Side-chain changes in a minibinder against LutR

The site on LutR, an HTH-type transcriptional regulator from Actinomycetes, is a helical surface crowded with arginine and glutamate. These side chains are flexible and well solvated, so a binder that covers them must make up for the water it displaces while accommodating both signs of charge.

Target sequence: MPDTLQRGLAVQMVETLRERLLSGQIASGTRINEVELARELNISRGPLREAIRQLVSEGLLVHRPNKGAVVFEAEPDEVEALFELRSALETAAARLAAVRRDRKDITALRRACERSRKLLAAGRQFVHHTDLDFHRALLDAARSPRITEQVWRVHQQIIVVRSRQDVPGSHTDASLADHEELAEAIAEGQADRAAELMEGHLDRVRLQMIASMKGSGASRD

Starting minibinder, 64 residues: NKLLEELLKIYYGVEDIYFNIVIPLYKKYPENEIAKKIYEAYAKALDILLDIIWALMREIKRRQ

All structures and outcomes here reflect how a computational model sees the interface, and none is an experimental measurement. Each variant is made from the working design, the best so far, and compared with it. Changes are always to the binder.

1. D47->E and W54->F lengthen an acid and shrink an aromatic ring in binder helix 2. The starting design has no reliable placement on LutR, so neither old residue has assignable contacts. The variant ranks worse and is set aside. Its placement is also uncertain, and the effects of the two changes cannot be separated.

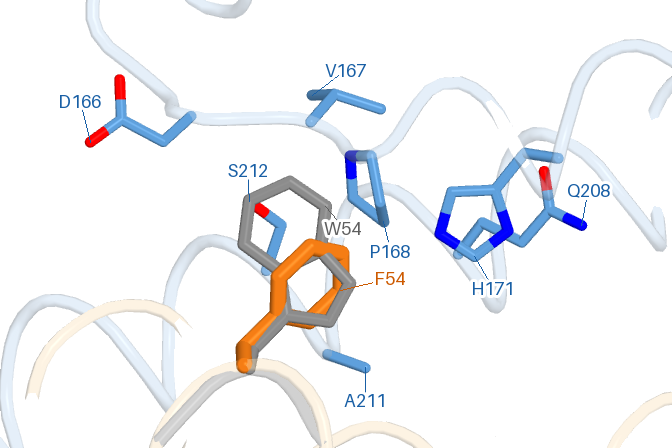
W54->F near target D166, H171 and Q208, with the old binder laid onto the new pose, the old side chain gray, the new one orange and target residues blue. Each close-up shows one of several predicted models, with close polar atoms joined by dashes; the text goes by what most predictions agree on, which may be fewer bonds.

2. L50->Q puts a polar amide in place of a helix 2 leucine whose partners are undefined. Predicted binding is weaker, and leucine stays. With neither design docked convincingly, contacts offer no explanation.

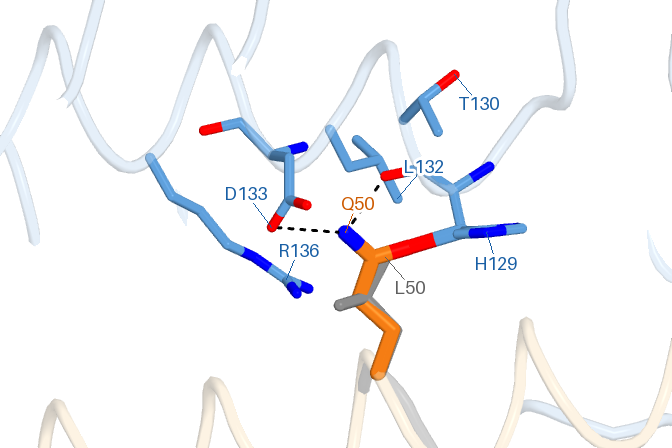
L50->Q near target H129, D133 and R136, with the old binder laid onto the new pose.

3. Y12->H in helix 1 and W54->Y in helix 2 each introduce a smaller aromatic group where no contacts are yet established. The predicted effect is negative, so the start remains the working design. The binder still lacks a clear position, and either change could be responsible.

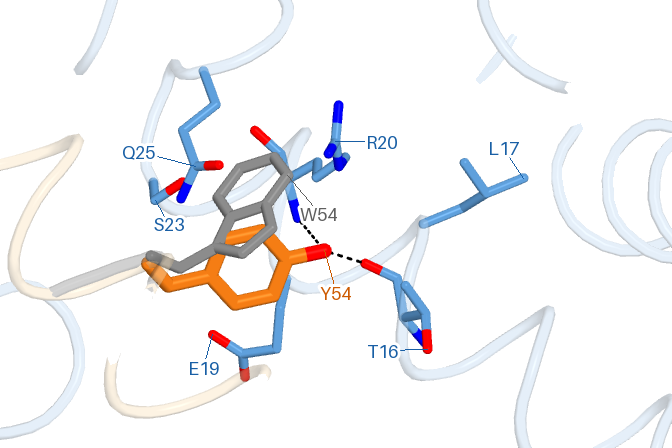
W54->Y near target T16, E19 and R20, with the old binder laid onto the new pose.

4. L46->V shortens a hydrophobic side chain in helix 2, again with no known partner. The variant ranks far better and becomes the working design. The binder now takes a well-defined position, with V46 against target R111. Valine's compact shape may let the helix settle closer than leucine allows.

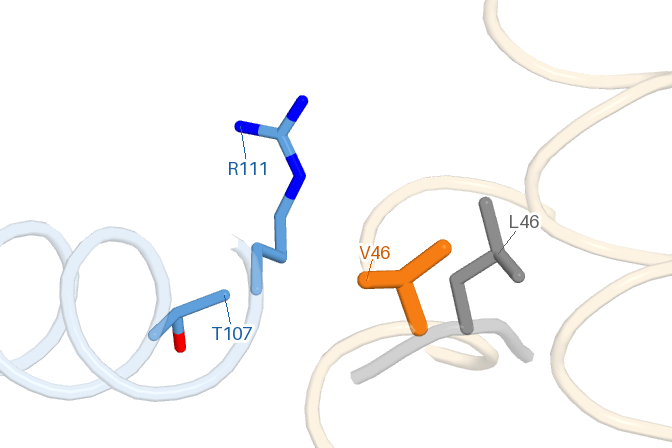
L46->V with target T107 and R111.

5. L50->A trims a leucine that now rests against target R110 and R111. Predicted binding is much weaker, and the change is dropped. The binder loses its defined placement, probably because a methyl group cannot cover the hydrocarbon stems of these arginines as leucine does.

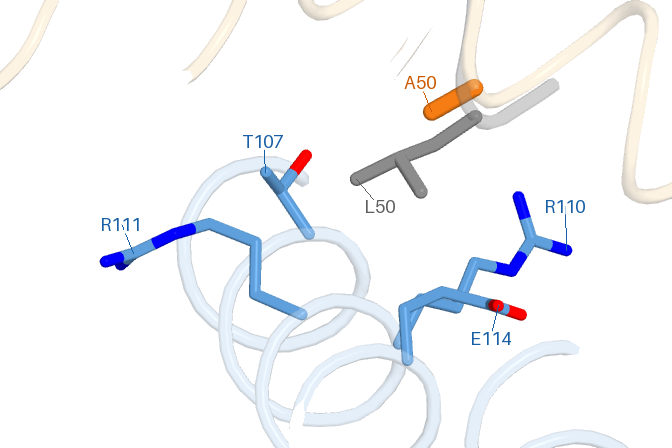
L50->A near target R110 and R111, overlaid on the earlier design's pose.

6. Y12->D replaces a tyrosine lying against target E114 and K118 with a short acid. This variant ranks worse, so tyrosine stays. D12 only grazes K118 and forms no salt bridge. Losing the ring's broad surface is the likely cost, perhaps compounded by a negative charge near E114.

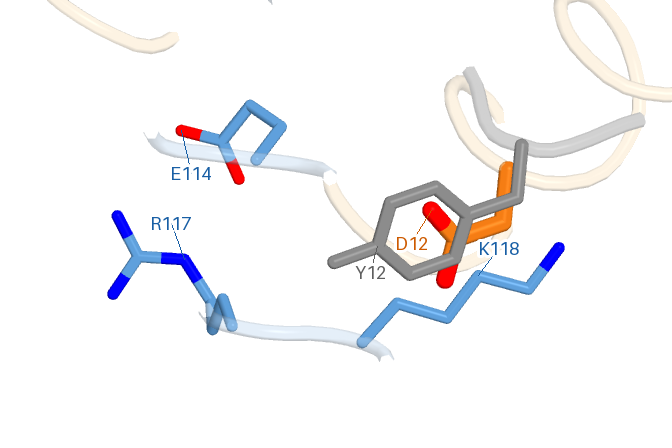
Y12->D with target E114, R117 and K118.

7. L8->K adds a positive charge in helix 1, where leucine only brushes target E114 and R117. The predicted effect is strongly negative, and L8 is kept. No dependable pose remains. Such light contacts do not explain so large a loss, though repulsion from R117 or disturbed packing within the binder could contribute.

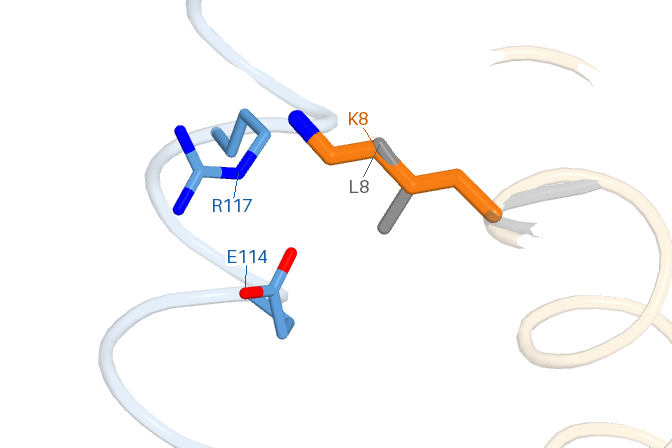
L8->K near target E114 and R117, overlaid on the earlier design's pose.

8. I53->Y enlarges a helix 2 residue that has no consistent contact with LutR. The variant ranks far worse and is discarded. Its placement becomes uncertain. One possibility is that isoleucine supports the binder's own fold, in a space too tight for tyrosine.

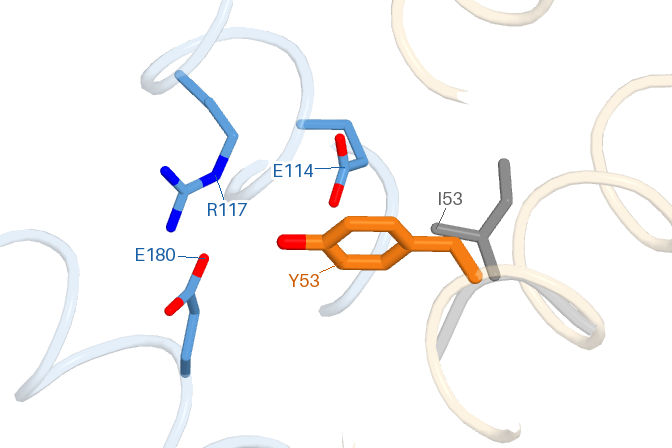
I53->Y with target E114, R117 and E180.

9. D51->Y exchanges a helix 2 aspartate, salt-bridged to target R103 and R110, for a neutral aromatic residue. Predicted binding is far weaker, so D51 remains. The model no longer settles on a pose, which suggests that a carboxylate between these arginines helps locate the helix.

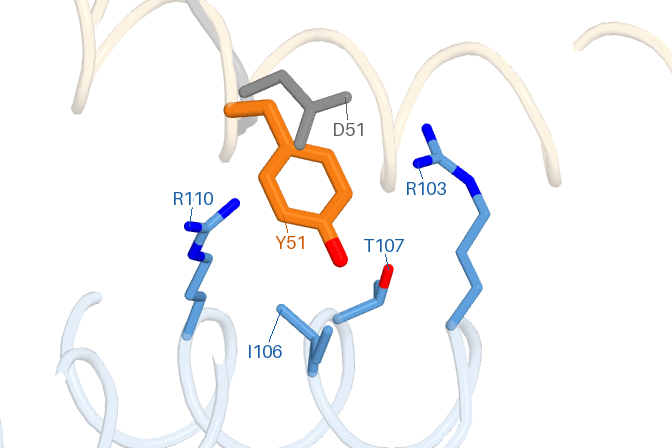
D51->Y near target R103 and R110, overlaid on the earlier design's pose.

10. W54->E replaces a tryptophan that nestles against target R110, C113, E180 and A183 and hydrogen-bonds to E114. The predicted effect is large and negative, and tryptophan is retained. The variant has no reliable placement. Glutamate offers neither the indole's flat surface nor its hydrogen-bond donor, and the nearby target acids probably repel it.

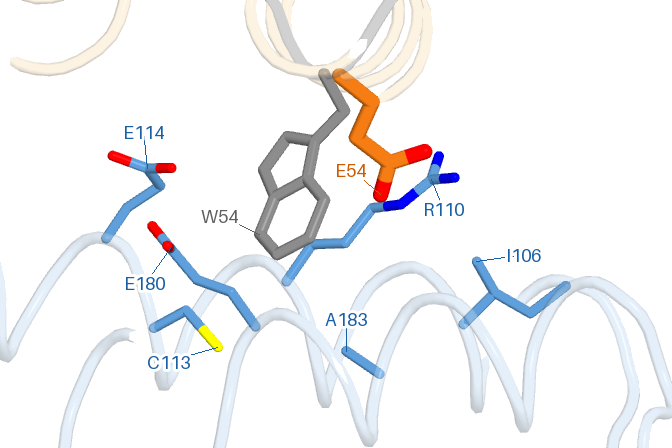
W54->E near target R110, C113, E114, E180 and A183, overlaid on the earlier design's pose.

11. V46->Q puts a longer, polar side chain where valine meets target R111. The variant ranks much worse, leaving V46 in place. The defined pose disappears. Since both leucine and glutamine fare poorly here, compact size or branching next to the backbone seems to matter beyond hydrophobicity alone.

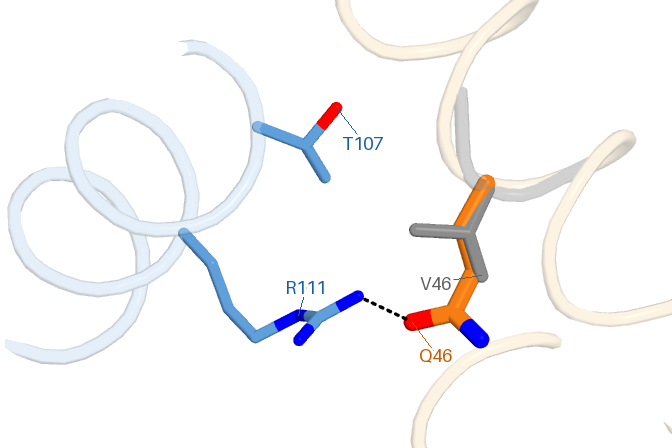
V46->Q with target T107 and R111.

12. L8->D and D47->V are made together. L8 lightly touches target E114 and R117, while D47 lies against target R103, salt-bridges to it and hydrogen-bonds to T107. Predicted binding is much weaker, and neither change is kept. The binder cannot be placed with confidence. Valine cannot make the polar contacts of D47, but the new charge at position 8 may also be costly.

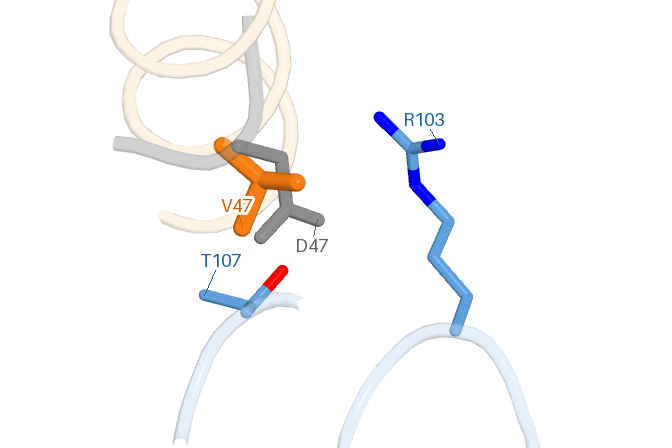
D47->V near target R103 and T107, overlaid on the earlier design's pose.

13. E15->D shortens a helix 1 acid that pairs with target R115. Predicted binding is stronger, and this becomes the working design. D15 forms a salt bridge with target R111 instead, while binder F19 loses its packing against that arginine. The shorter acid may hold its charge more steadily beside R111, which helix 2 also contacts.

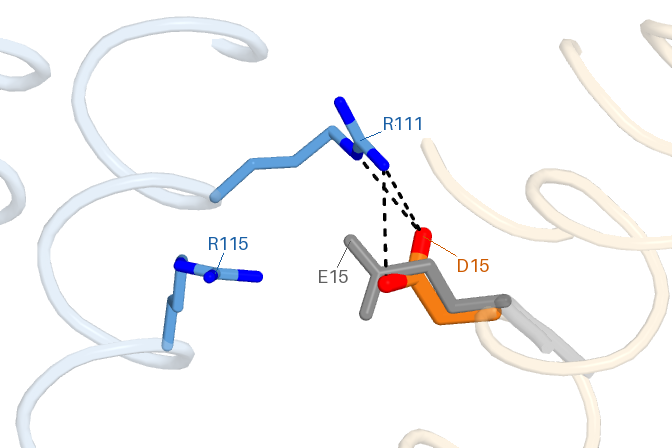
E15->D with target R111 and R115.

14. L8->Y and D47->W bring in aromatic rings. The leucine still skims target E114 and R117, and the aspartate engages target R103 and T107. The variant ranks far worse and is set aside. Its pose is unresolved. Loss of the R103 salt bridge is a plausible cause, although added bulk at either position could contribute.

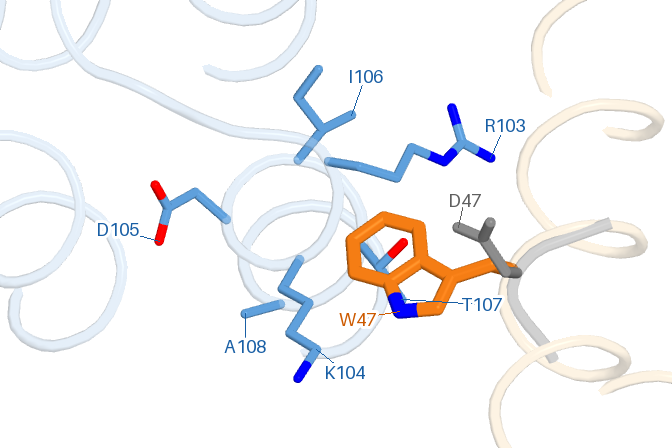
D47->W near target R103, K104 and T107, overlaid on the earlier design's pose.

15. D47->E, now on its own, extends the acid that pairs with target R103 and hydrogen-bonds to T107. The predicted effect is positive, and E47 is carried forward. It preserves the packing and salt bridge with R103, but the T107 hydrogen bond goes, as does a bridge from binder K61 to target E181. These contacts do not explain the gain, which may reflect glutamate's greater preference for helices. The loss in variant 1 could therefore stem from W54->F or from the different background.

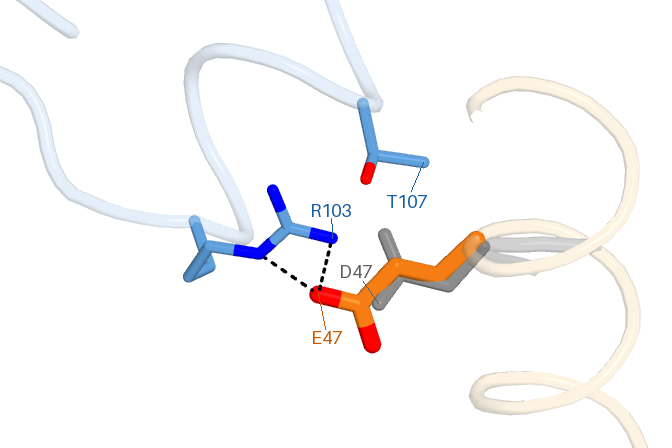
D47->E with target R103 and T107.

16. F19->D in helix 1 accompanies R58->K in helix 2. F19 now makes only glancing contact with target R111, while R58 pairs with target E184 but sits near the like-charged R110. The variant ranks better, and both changes enter the working design. D19 forms a salt bridge with R111, and K58 bridges to target E184 and E188 without the close approach to R110. Both appear to improve charge matching, but neither can be credited alone.

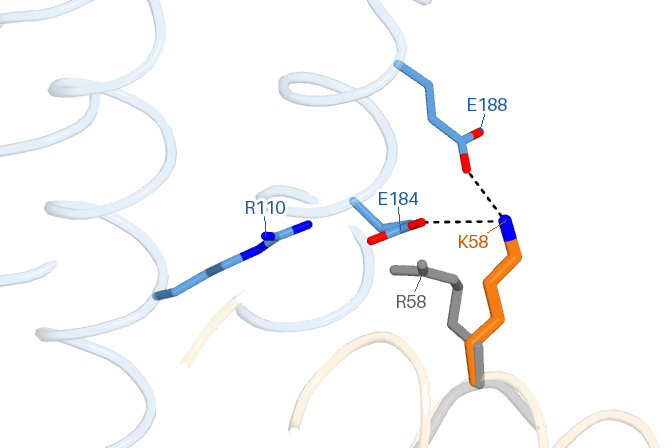
R58->K with target R110, E184 and E188.

17. L50->S places a small polar residue where leucine covers target R110 and R111. Predicted binding is far weaker, so L50 stays. Serine scarcely reaches R110, and binder Y12 loses its hydrogen bond to target E114, although binder L8 gains packing against target R117. Together with the alanine and glutamine variants, this suggests that position 50 needs both bulk and nonpolar character.

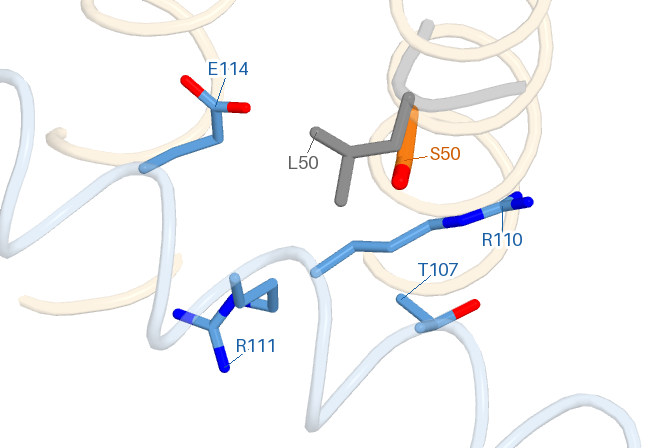
L50->S with target T107, R110, R111 and E114.

18. D51->W substitutes an indole for the carboxylate bridging target R103 and R110. The predicted effect is negative, and the working design is unchanged. W51 makes only marginal contact with R110, and both salt bridges are gone. As with tyrosine, an aromatic ring seems a poor substitute for the charge.

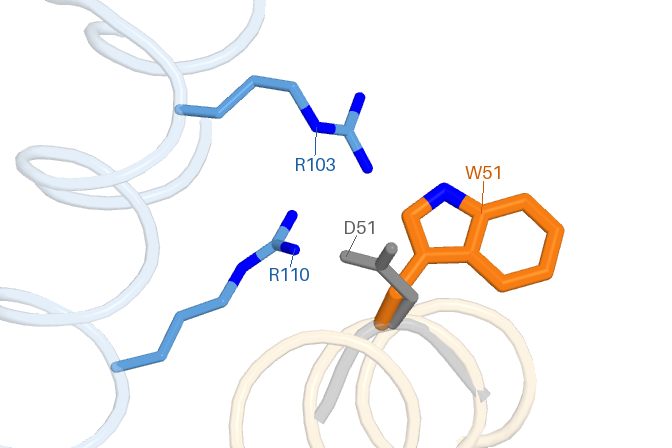
D51->W with target R103 and R110.

The best design overall is variant 16, which carries E15->D, F19->D, L46->V, D47->E and R58->K. It ranks far better than the start, and its interface is predicted with confidence.

Final sequence: NKLLEELLKIYYGVDDIYDNIVIPLYKKYPENEIAKKIYEAYAKAVEILLDIIWALMKEIKRRQ

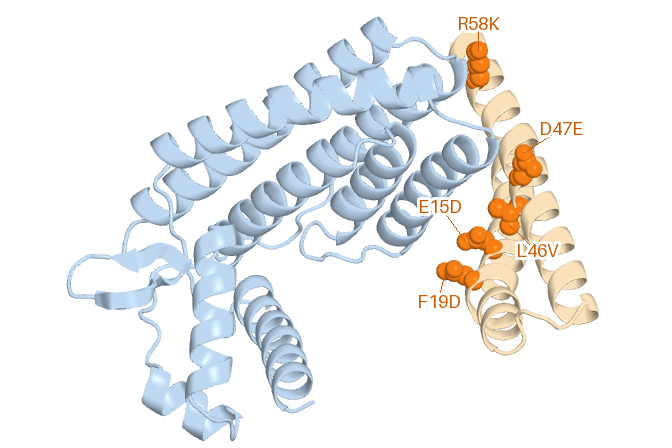
The whole final complex, with the target pale blue, the binder pale orange and side chains that differ from the start shown as orange spheres.

The predictions favor a binder that treats LutR's arginines both as charges and as packing surfaces. Acids meet the charged tips: binder D15 and D19 pair with target R111, E47 with R103, and D51 with R103 and R110. A compact valine at binder position 46 and the ring of Y18 lie against target R111, while a full-sized leucine at 50 spans R110 and R111.

Toward the acidic side of the site, the modelled interface uses aromatics and lysines. Binder W54 covers the patch around target C113 and A183 and hydrogen-bonds to E114, against which binder Y11 and Y12 pack. Binder K58 pairs with target E184 and E188, and K61 with E180. The roles of Y11, Y18 and K61 rest on modelled contacts alone.

The predictions disfavor longer side chains at 46, small or polar ones at 50, aromatics at 51, and acids at 12 or 54. Removing the acid at 47 also looks costly, though it is tested only alongside other changes. L8->K and I53->Y rank far worse despite little or no target contact beforehand, so sparse contact does not make a position free to change.